# Side-chain swaps in a nanobody against a pentapeptide repeat protein

The target is a pentapeptide repeat-containing protein from Microcystis.

Target sequence: MTDADLSGADLNRVNLSGARLSRAHLIGAHLRRANLSGADLSRADLSGADLSDAILSGADLSDAYLTDADLSRANLEGTKMPEGWEFIVRDR

Starting nanobody, numbered sequentially: QVQLVESGGGLVQAGGSLRLSCAASGFTVSTESMYWYRQAPGKEREWVAAILGRRGETRYADSVKGRFTISRDNAKNTVYLQMNSLKPEDTAVYYCNVRLRQSDGYKESYWGQGTQVTVSA

Backbone model:
Amino acid sequence: MTDADLSGADLNRVNLSGARLSRAHLIGAHLRRANLSGADLSRADLSGADLSDAILSGADLSDAYLTDADLSRANLEGTKMPEGWEFIVRDR
Amino acid sequence: QVQLVESGGGLVQAGGSLRLSCAASGFTVSTESMYWYRQAPGKEREWVAAILGRRGETRYADSVKGRFTISRDNAKNTVYLQMNSLKPEDTAVYYCNVRLRQSDGYKESYWGQGTQVTVSA
Repeated sequence: MTDADLSGADLNRVNLSGARLSRAHLIGAHLRRANLSGADLSRADLSGADLSDAILSGADLSDAYLTDADLSRANLEGTKMPEGWEFIVRDR
Repeated sequence: QVQLVESGGGLVQAGGSLRLSCAASGFTVSTESMYWYRQAPGKEREWVAAILGRRGETRYADSVKGRFTISRDNAKNTVYLQMNSLKPEDTAVYYCNVRLRQSDGYKESYWGQGTQVTVSA
């Protein structure tokens, strides 16, 4: 799944725990309530993605792009976040 | 009520150009992420381009990168898709899309009716 092109895909509620998604293209992806716990999302483009209610505990989002991403009610416990993420996500 | 109306499709020869428009009402395009999708006969709907939120950053599917440009005119509340160097494989119905937060806190998709683009060899 490294470098995967999943932009615009409907991935709501899918189980992607531990997935290797480094550099994946997830622009505008539907990831509501998805399980991404422990996933490697380093350098992924999640801009515009709907991650509301997603489980991202322990995931690696280092250097990910989160422009206008929706992280409402996501579980971010232990998640490695890109620098400055709070100022670039939707509804900030 | 939210409404998206696509226009500008048509029949064009390979190598030609078209500009699609998506006129929006019921929300402001300048503050939302807006998307173009397409669906060819017998294929799943696929994402083509995005213009992201207030910042207006753009993204493109690899199959159209360098040939298609998404833009918006905030005064006209309209999103555009400029399609250059068209190929027969670009033949599809093109849809404009927005995802808007509802009162339950979740986003719902709104789609236009689509506009047909046919590229002849």

All structures and binding changes are computed predictions, not laboratory measurements.

## 1. Position 57

The first mutant swaps E to Q at position 57 in the binder's CDR2, where the glutamate rests against target T67. Predicted binding is reduced, and no reliable pose emerges. Glutamine is similar in size, so the negative charge may matter, although E57 has no salt bridge.

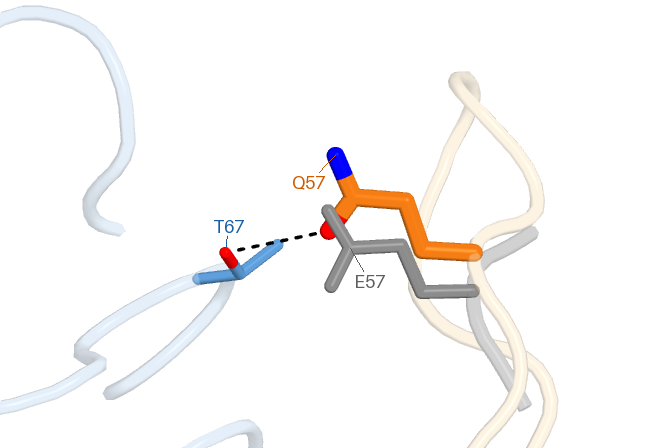
E to Q at position 57 beside target T67, with the old side chain gray, the new one orange and the target blue. Throughout, dashed lines are the polar contacts of just the one model drawn; some don't hold up in repeat predictions, and the text doesn't count them.

## 2. Position 101

In CDR3, R to K at position 101 replaces an arginine that pairs with target D70 but lies near target R73 and R90. Predicted binding is improved, and this becomes the working design. The lysine forms a salt bridge with target D91, and binder T31 gains a backbone hydrogen bond to target R90. A smaller cation may fit better among the target's arginines.

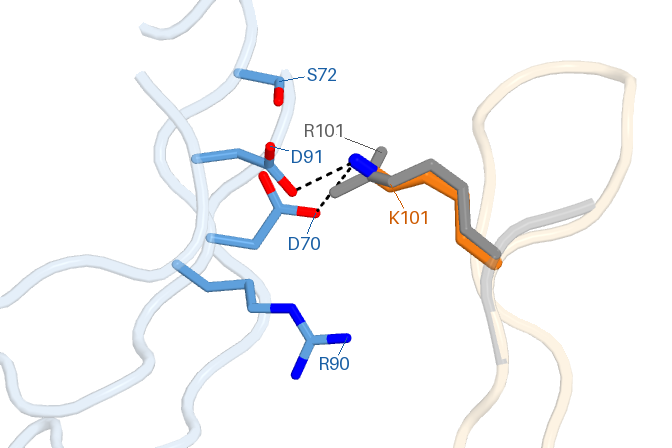
R to K at position 101, with target D70, S72, R90 and D91.

## 3. Positions 99 and 109

This CDR3 mutant combines R to L at position 99 with S to N at position 109. R99 contacts target G28 and H30, hydrogen bonding to both, while S109 grazes H30. Predicted binding is essentially unchanged, and neither swap is kept. L99 lies against target D50, N109 hydrogen bonds to target H30, and binder K107 pairs with target D70, perhaps offsetting the lost contacts.

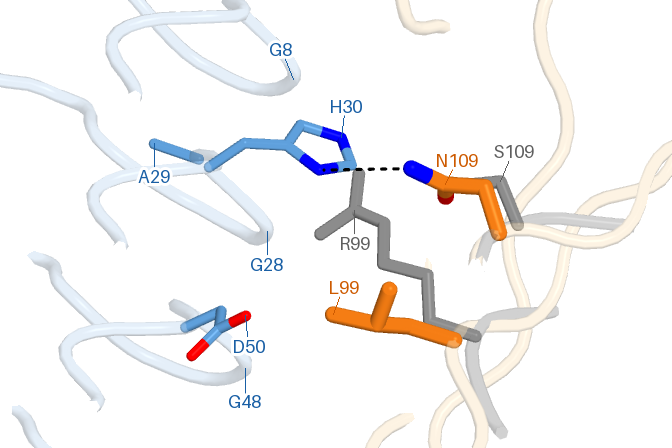
R to L at position 99 and S to N at position 109, with target G28, H30 and D50.

## 4. Position 99

Swapping R to G at position 99 removes the side chain that reaches target G28 and H30. Predicted binding is greatly improved, and the swap is carried forward. Glycine makes no lasting contact, but binder Y106 now packs against target R73. Shedding bulk and positive charge may let CDR3 settle more favorably.

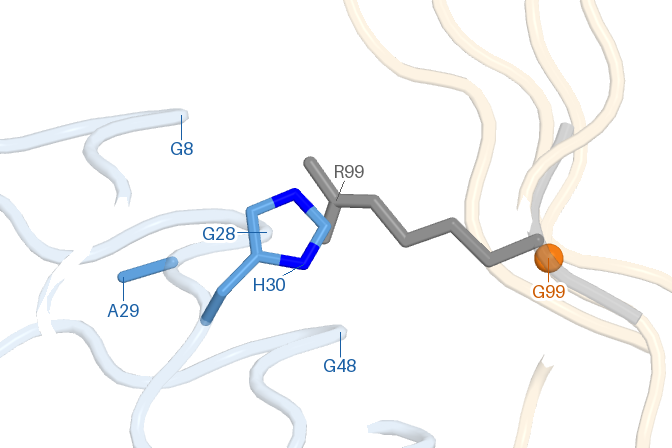
R to G at position 99, with target G28 and H30.

## 5. Position 102

Q to K at position 102 alters a CDR3 residue with no consistent target contact. Predicted binding is about the same, so glutamine stays. The lysine also finds no partner, which probably explains the indifference.

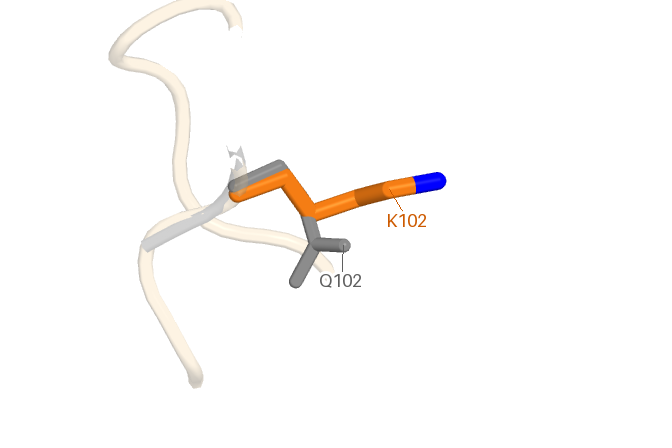
Q to K at position 102, with no target residue close enough to draw.

## 6. Positions 99 and 107

G to N at position 99 accompanies K to L at position 107, also in CDR3. The glycine has no stable contact, and the lysine only brushes target R32, D50, D68 and D70. Predicted binding is improved, and both swaps enter the working design.

L107 packs against target D50 and D70 and makes a backbone hydrogen bond to target R32, while N99 skims target H30 and R90. The links from binder T31 to target R90 and binder K101 to target D91 disappear, and K101 now lies near R90. Better packing may outweigh these costs, but neither swap can be credited alone.

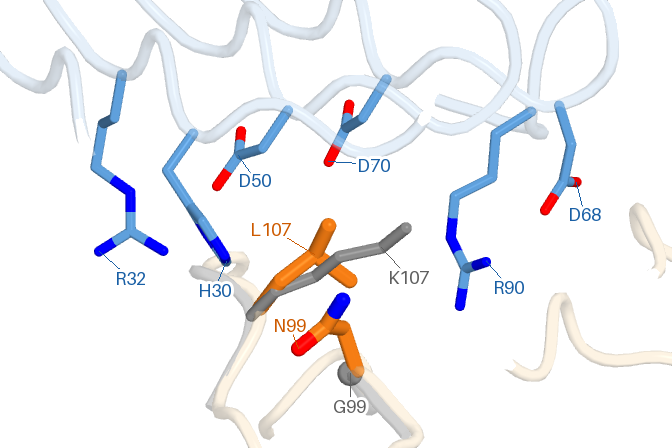
G to N at position 99 and K to L at position 107, with target H30, R32, D50, D70 and R90.

## 7. Positions 35 and 57

This mutant pairs Y to S at position 35 in CDR1 with E to Y at position 57. Y35 covers target G28 and hydrogen bonds to the backbone of target G48, while E57 now hydrogen bonds to target T67. Predicted binding is greatly reduced, leaving no dependable pose. Serine probably cannot reach the glycines, though losing E57 may also contribute.

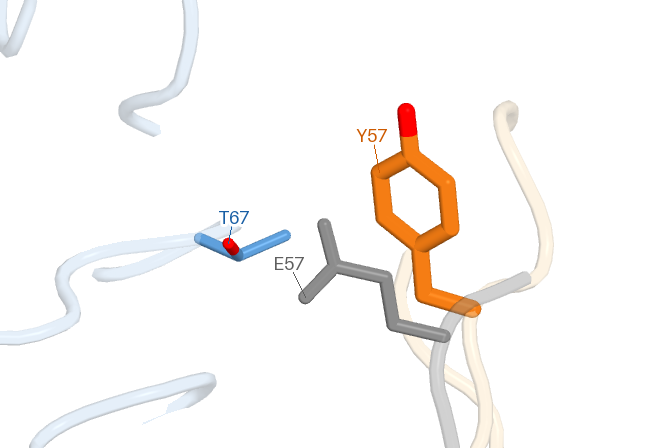
E to Y at position 57, with target T67.

## 8. Positions 57 and 107

E to I at position 57 and L to R at position 107 replace residues resting on target T67 and on target D50 and D70, respectively. Predicted binding is reduced.

I57 scarcely reaches T67, while R107 forms salt bridges with target D70 and D91 near the like-charged target R90. Binder K101 shifts from D70 to D91, binder T31 regains its bond to R90, and binder R59 loses its hydrogen bond to target S47. The CDR2 losses may outweigh the new salt bridges.

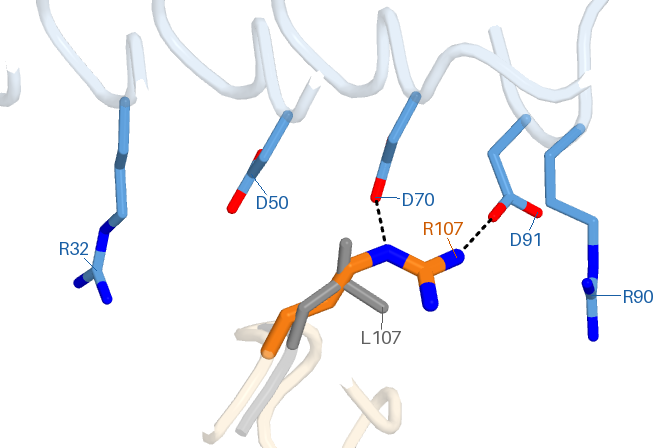
L to R at position 107, with target D50, D70, R90 and D91.

## 9. Positions 105 and 109

Within CDR3, G to K at position 105 joins S to R at position 109. The glycine's backbone hydrogen bonds to target R73, and the serine grazes target H30. Predicted binding is sharply reduced, and the binder cannot be placed reliably. Either long, positive side chain could crowd the loop or repel the target's arginines.

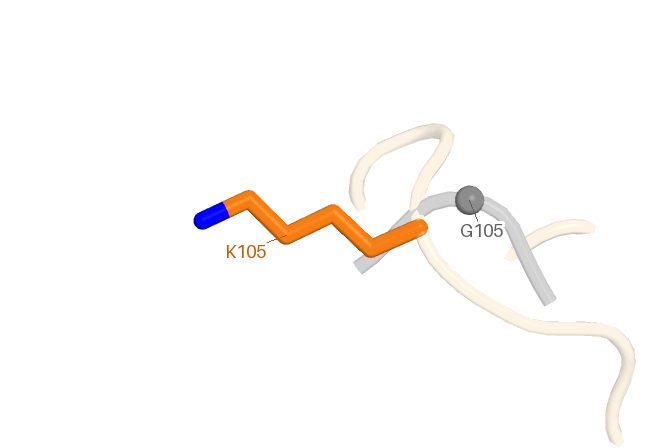
G to K at position 105, overlaid on the working design's pose.

## 10. Position 53

G to L at position 53 enlarges a CDR2 residue that lightly touches target D68. The mutant has greatly reduced predicted binding and no trustworthy pose. Leucine may lack room, or the loop may need glycine's backbone freedom.

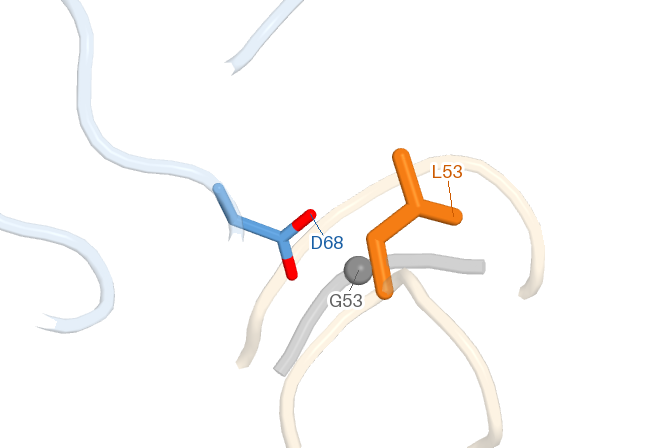
G to L at position 53, with target D68.

## 11. Position 106

Y to S at position 106 removes a CDR3 side chain that lies against target R32 and R73 and hydrogen bonds to target D53. Predicted binding is strongly reduced, with the pose left uncertain. Aromatic rings pair well with arginines, and serine is probably too short to replace either the packing or the bond.

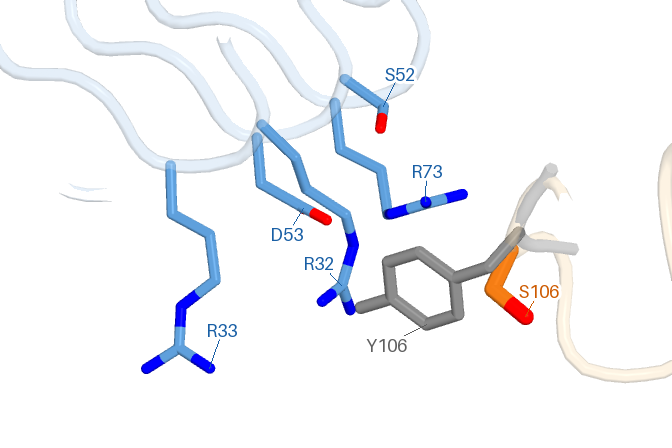
Y to S at position 106, with target R32, D53 and R73.

## 12. Position 32

In CDR1, E to Q at position 32 neutralizes the salt-bridge partner of target R90. Predicted binding is greatly reduced, and no clear pose results. Because the shape hardly changes, the charge pair appears important.

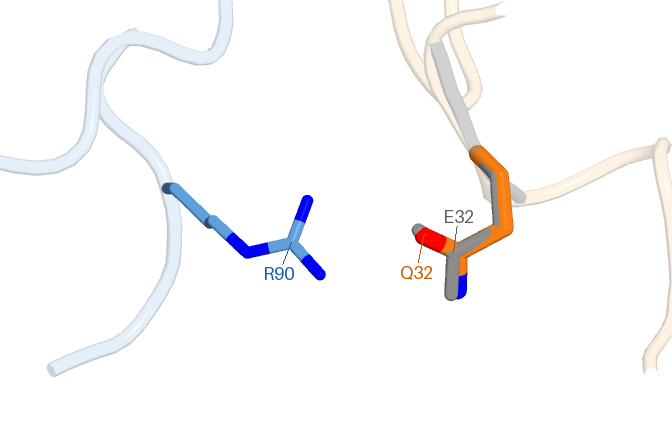
E to Q at position 32 beside target R90, overlaid on the working design's pose.

## 13. Position 102

Q to K at position 102 recurs in the current working design, where the glutamine still lacks a steady partner. Predicted binding is again effectively unchanged, and the swap is dropped. Binder Y106 gains packing against target D53, but the lysine stays out of contact.

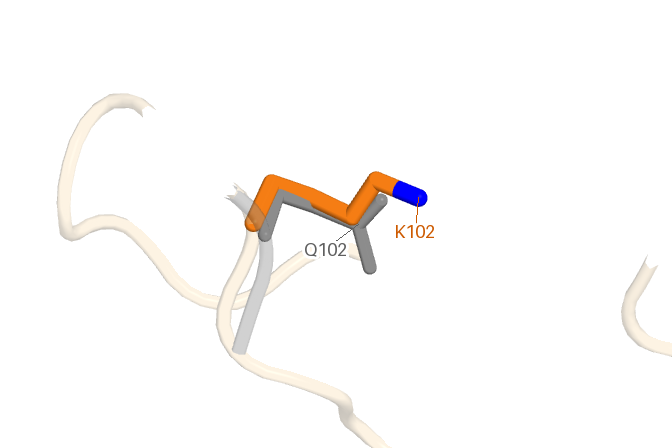
Q to K at position 102, with no target residue in range.

## 14. Position 101

K to Q at position 101 replaces a lysine that pairs with target D70, hydrogen bonds to target S72 and sits near target R90. Predicted binding is much reduced, without a credible pose. Since arginine and lysine both form salt bridges here, attraction to the acids probably outweighs repulsion from R90.

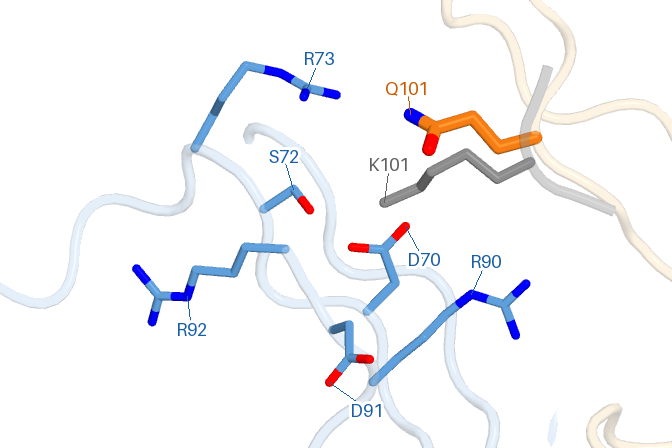
K to Q at position 101 near target D70, S72 and R90, overlaid on the working design's pose.

## 15. Positions 33 and 107

S to H at position 33 in CDR1 comes with L to R at position 107. The serine hydrogen bonds to target D68, and the leucine contacts target R32, D50 and D70. Predicted binding is greatly reduced, and the pose is unresolved. R107 allows a pose in mutant 8, so histidine's bulk is a suspect, though it is not tested alone.

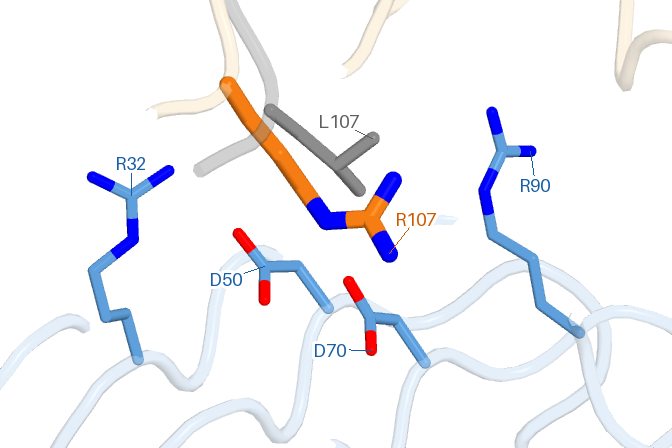
L to R at position 107 near target R32, D50, D70 and R90, overlaid on the working design's pose.

## 16. Positions 35 and 105

Y to S at position 35 is combined with G to W at position 105. The tyrosine contacts target G28 and G48, and the glycine bonds to target R73. Predicted binding is sharply reduced, with no reliable placement. Losing the ring, crowding CDR3 or both could be responsible.

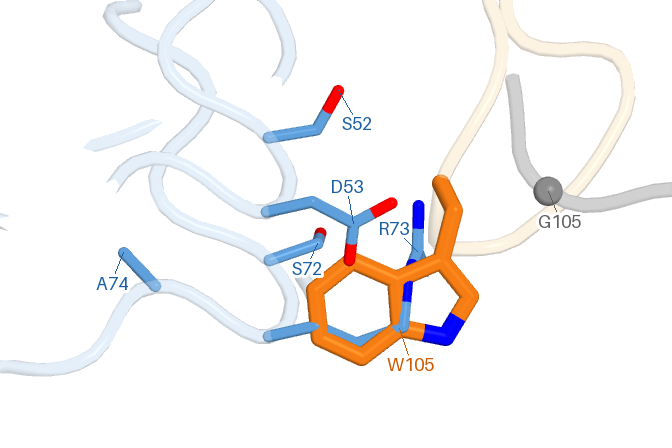
G to W at position 105 near target D53, S72 and R73, overlaid on the working design's pose.

## 17. Positions 99 and 107

This mutant carries N to D at position 99 and L to H at position 107. The asparagine skims target H30 and R90, and the leucine rests on target D50 and D70. Predicted binding is greatly reduced. Yet D99 hydrogen bonds to H30, and H107 keeps the packing while adding a hydrogen bond to D70. These contacts do not explain the loss.

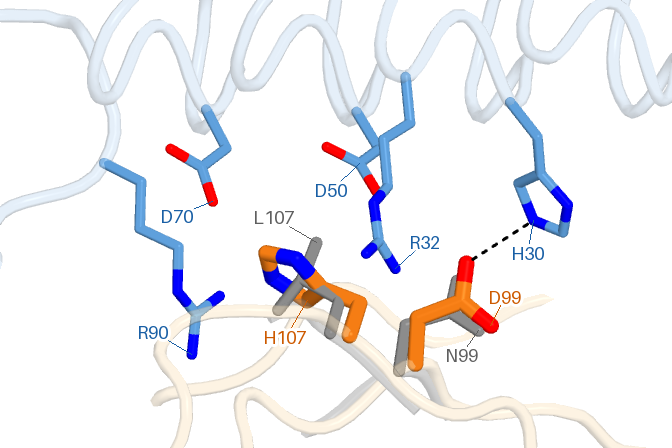
N to D at position 99 and L to H at position 107, with target H30, D50 and D70.

## 18. Position 109

S to A at position 109 removes the hydroxyl from a residue that only grazes target H30. Predicted binding is strongly reduced, and no firm pose remains. So slight a contact cannot readily account for this, and the hydroxyl may instead support CDR3's shape.

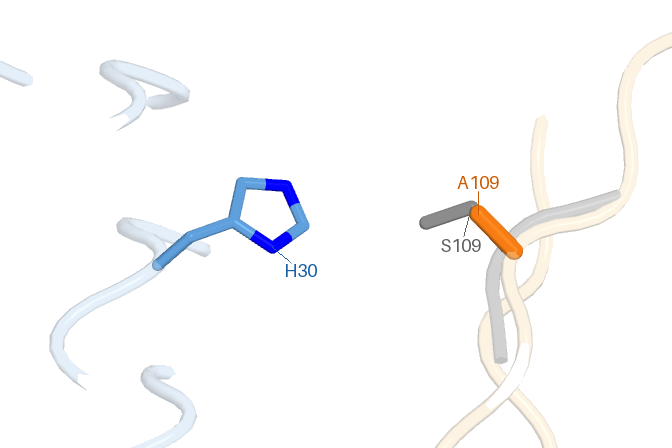
S to A at position 109 beside target H30, overlaid on the working design's pose.

## 19. Position 50

A to Y at position 50 enlarges a CDR2 residue in light contact with target I27. Predicted binding is greatly reduced, and the complex has no convincing pose. The ring probably needs more space than the interface offers.

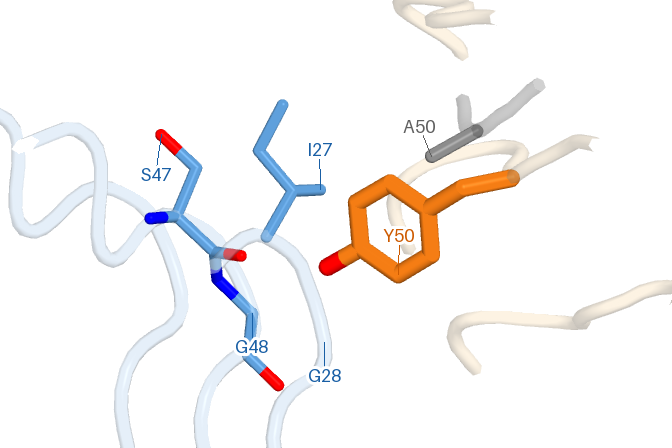
A to Y at position 50, with target I27, G28, S47 and G48.

## Final design and target preferences

The best design is mutant 6, with greatly improved predicted binding over the start and a confidently modelled interface. Its net swaps are R to N at position 99, R to K at position 101 and K to L at position 107.

Final sequence: QVQLVESGGGLVQAGGSLRLSCAASGFTVSTESMYWYRQAPGKEREWVAAILGRRGETRYADSVKGRFTISRDNAKNTVYLQMNSLKPEDTAVYYCNVNLKQSDGYLESYWGQGTQVTVSA

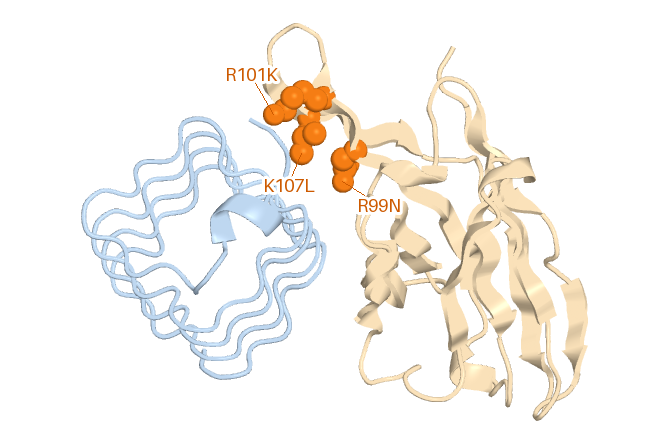
The final complex, with the target pale blue, the binder pale orange and side chains that differ from the start as orange spheres.

The predictions favor a binder that matches the target's mixed charges: E32 opposite target R90, K101 opposite target D70, and aromatic Y106 against target R32, R73 and D53. They also favor E57 beside target T67. Evidence for Y35 over the target's glycines, small polar S33 at target D68 and nonpolar L107 against target D50 and D70 comes only from paired swaps. Binder Y37, W47, L52, R55 and R59 also contact the target but are never varied.

On the binder, the predictions argue against arginine at position 99, bulky side chains at 50 and 53 (and possibly 105), alanine at 109, and neutralizing the charge at 32, 57 or 101.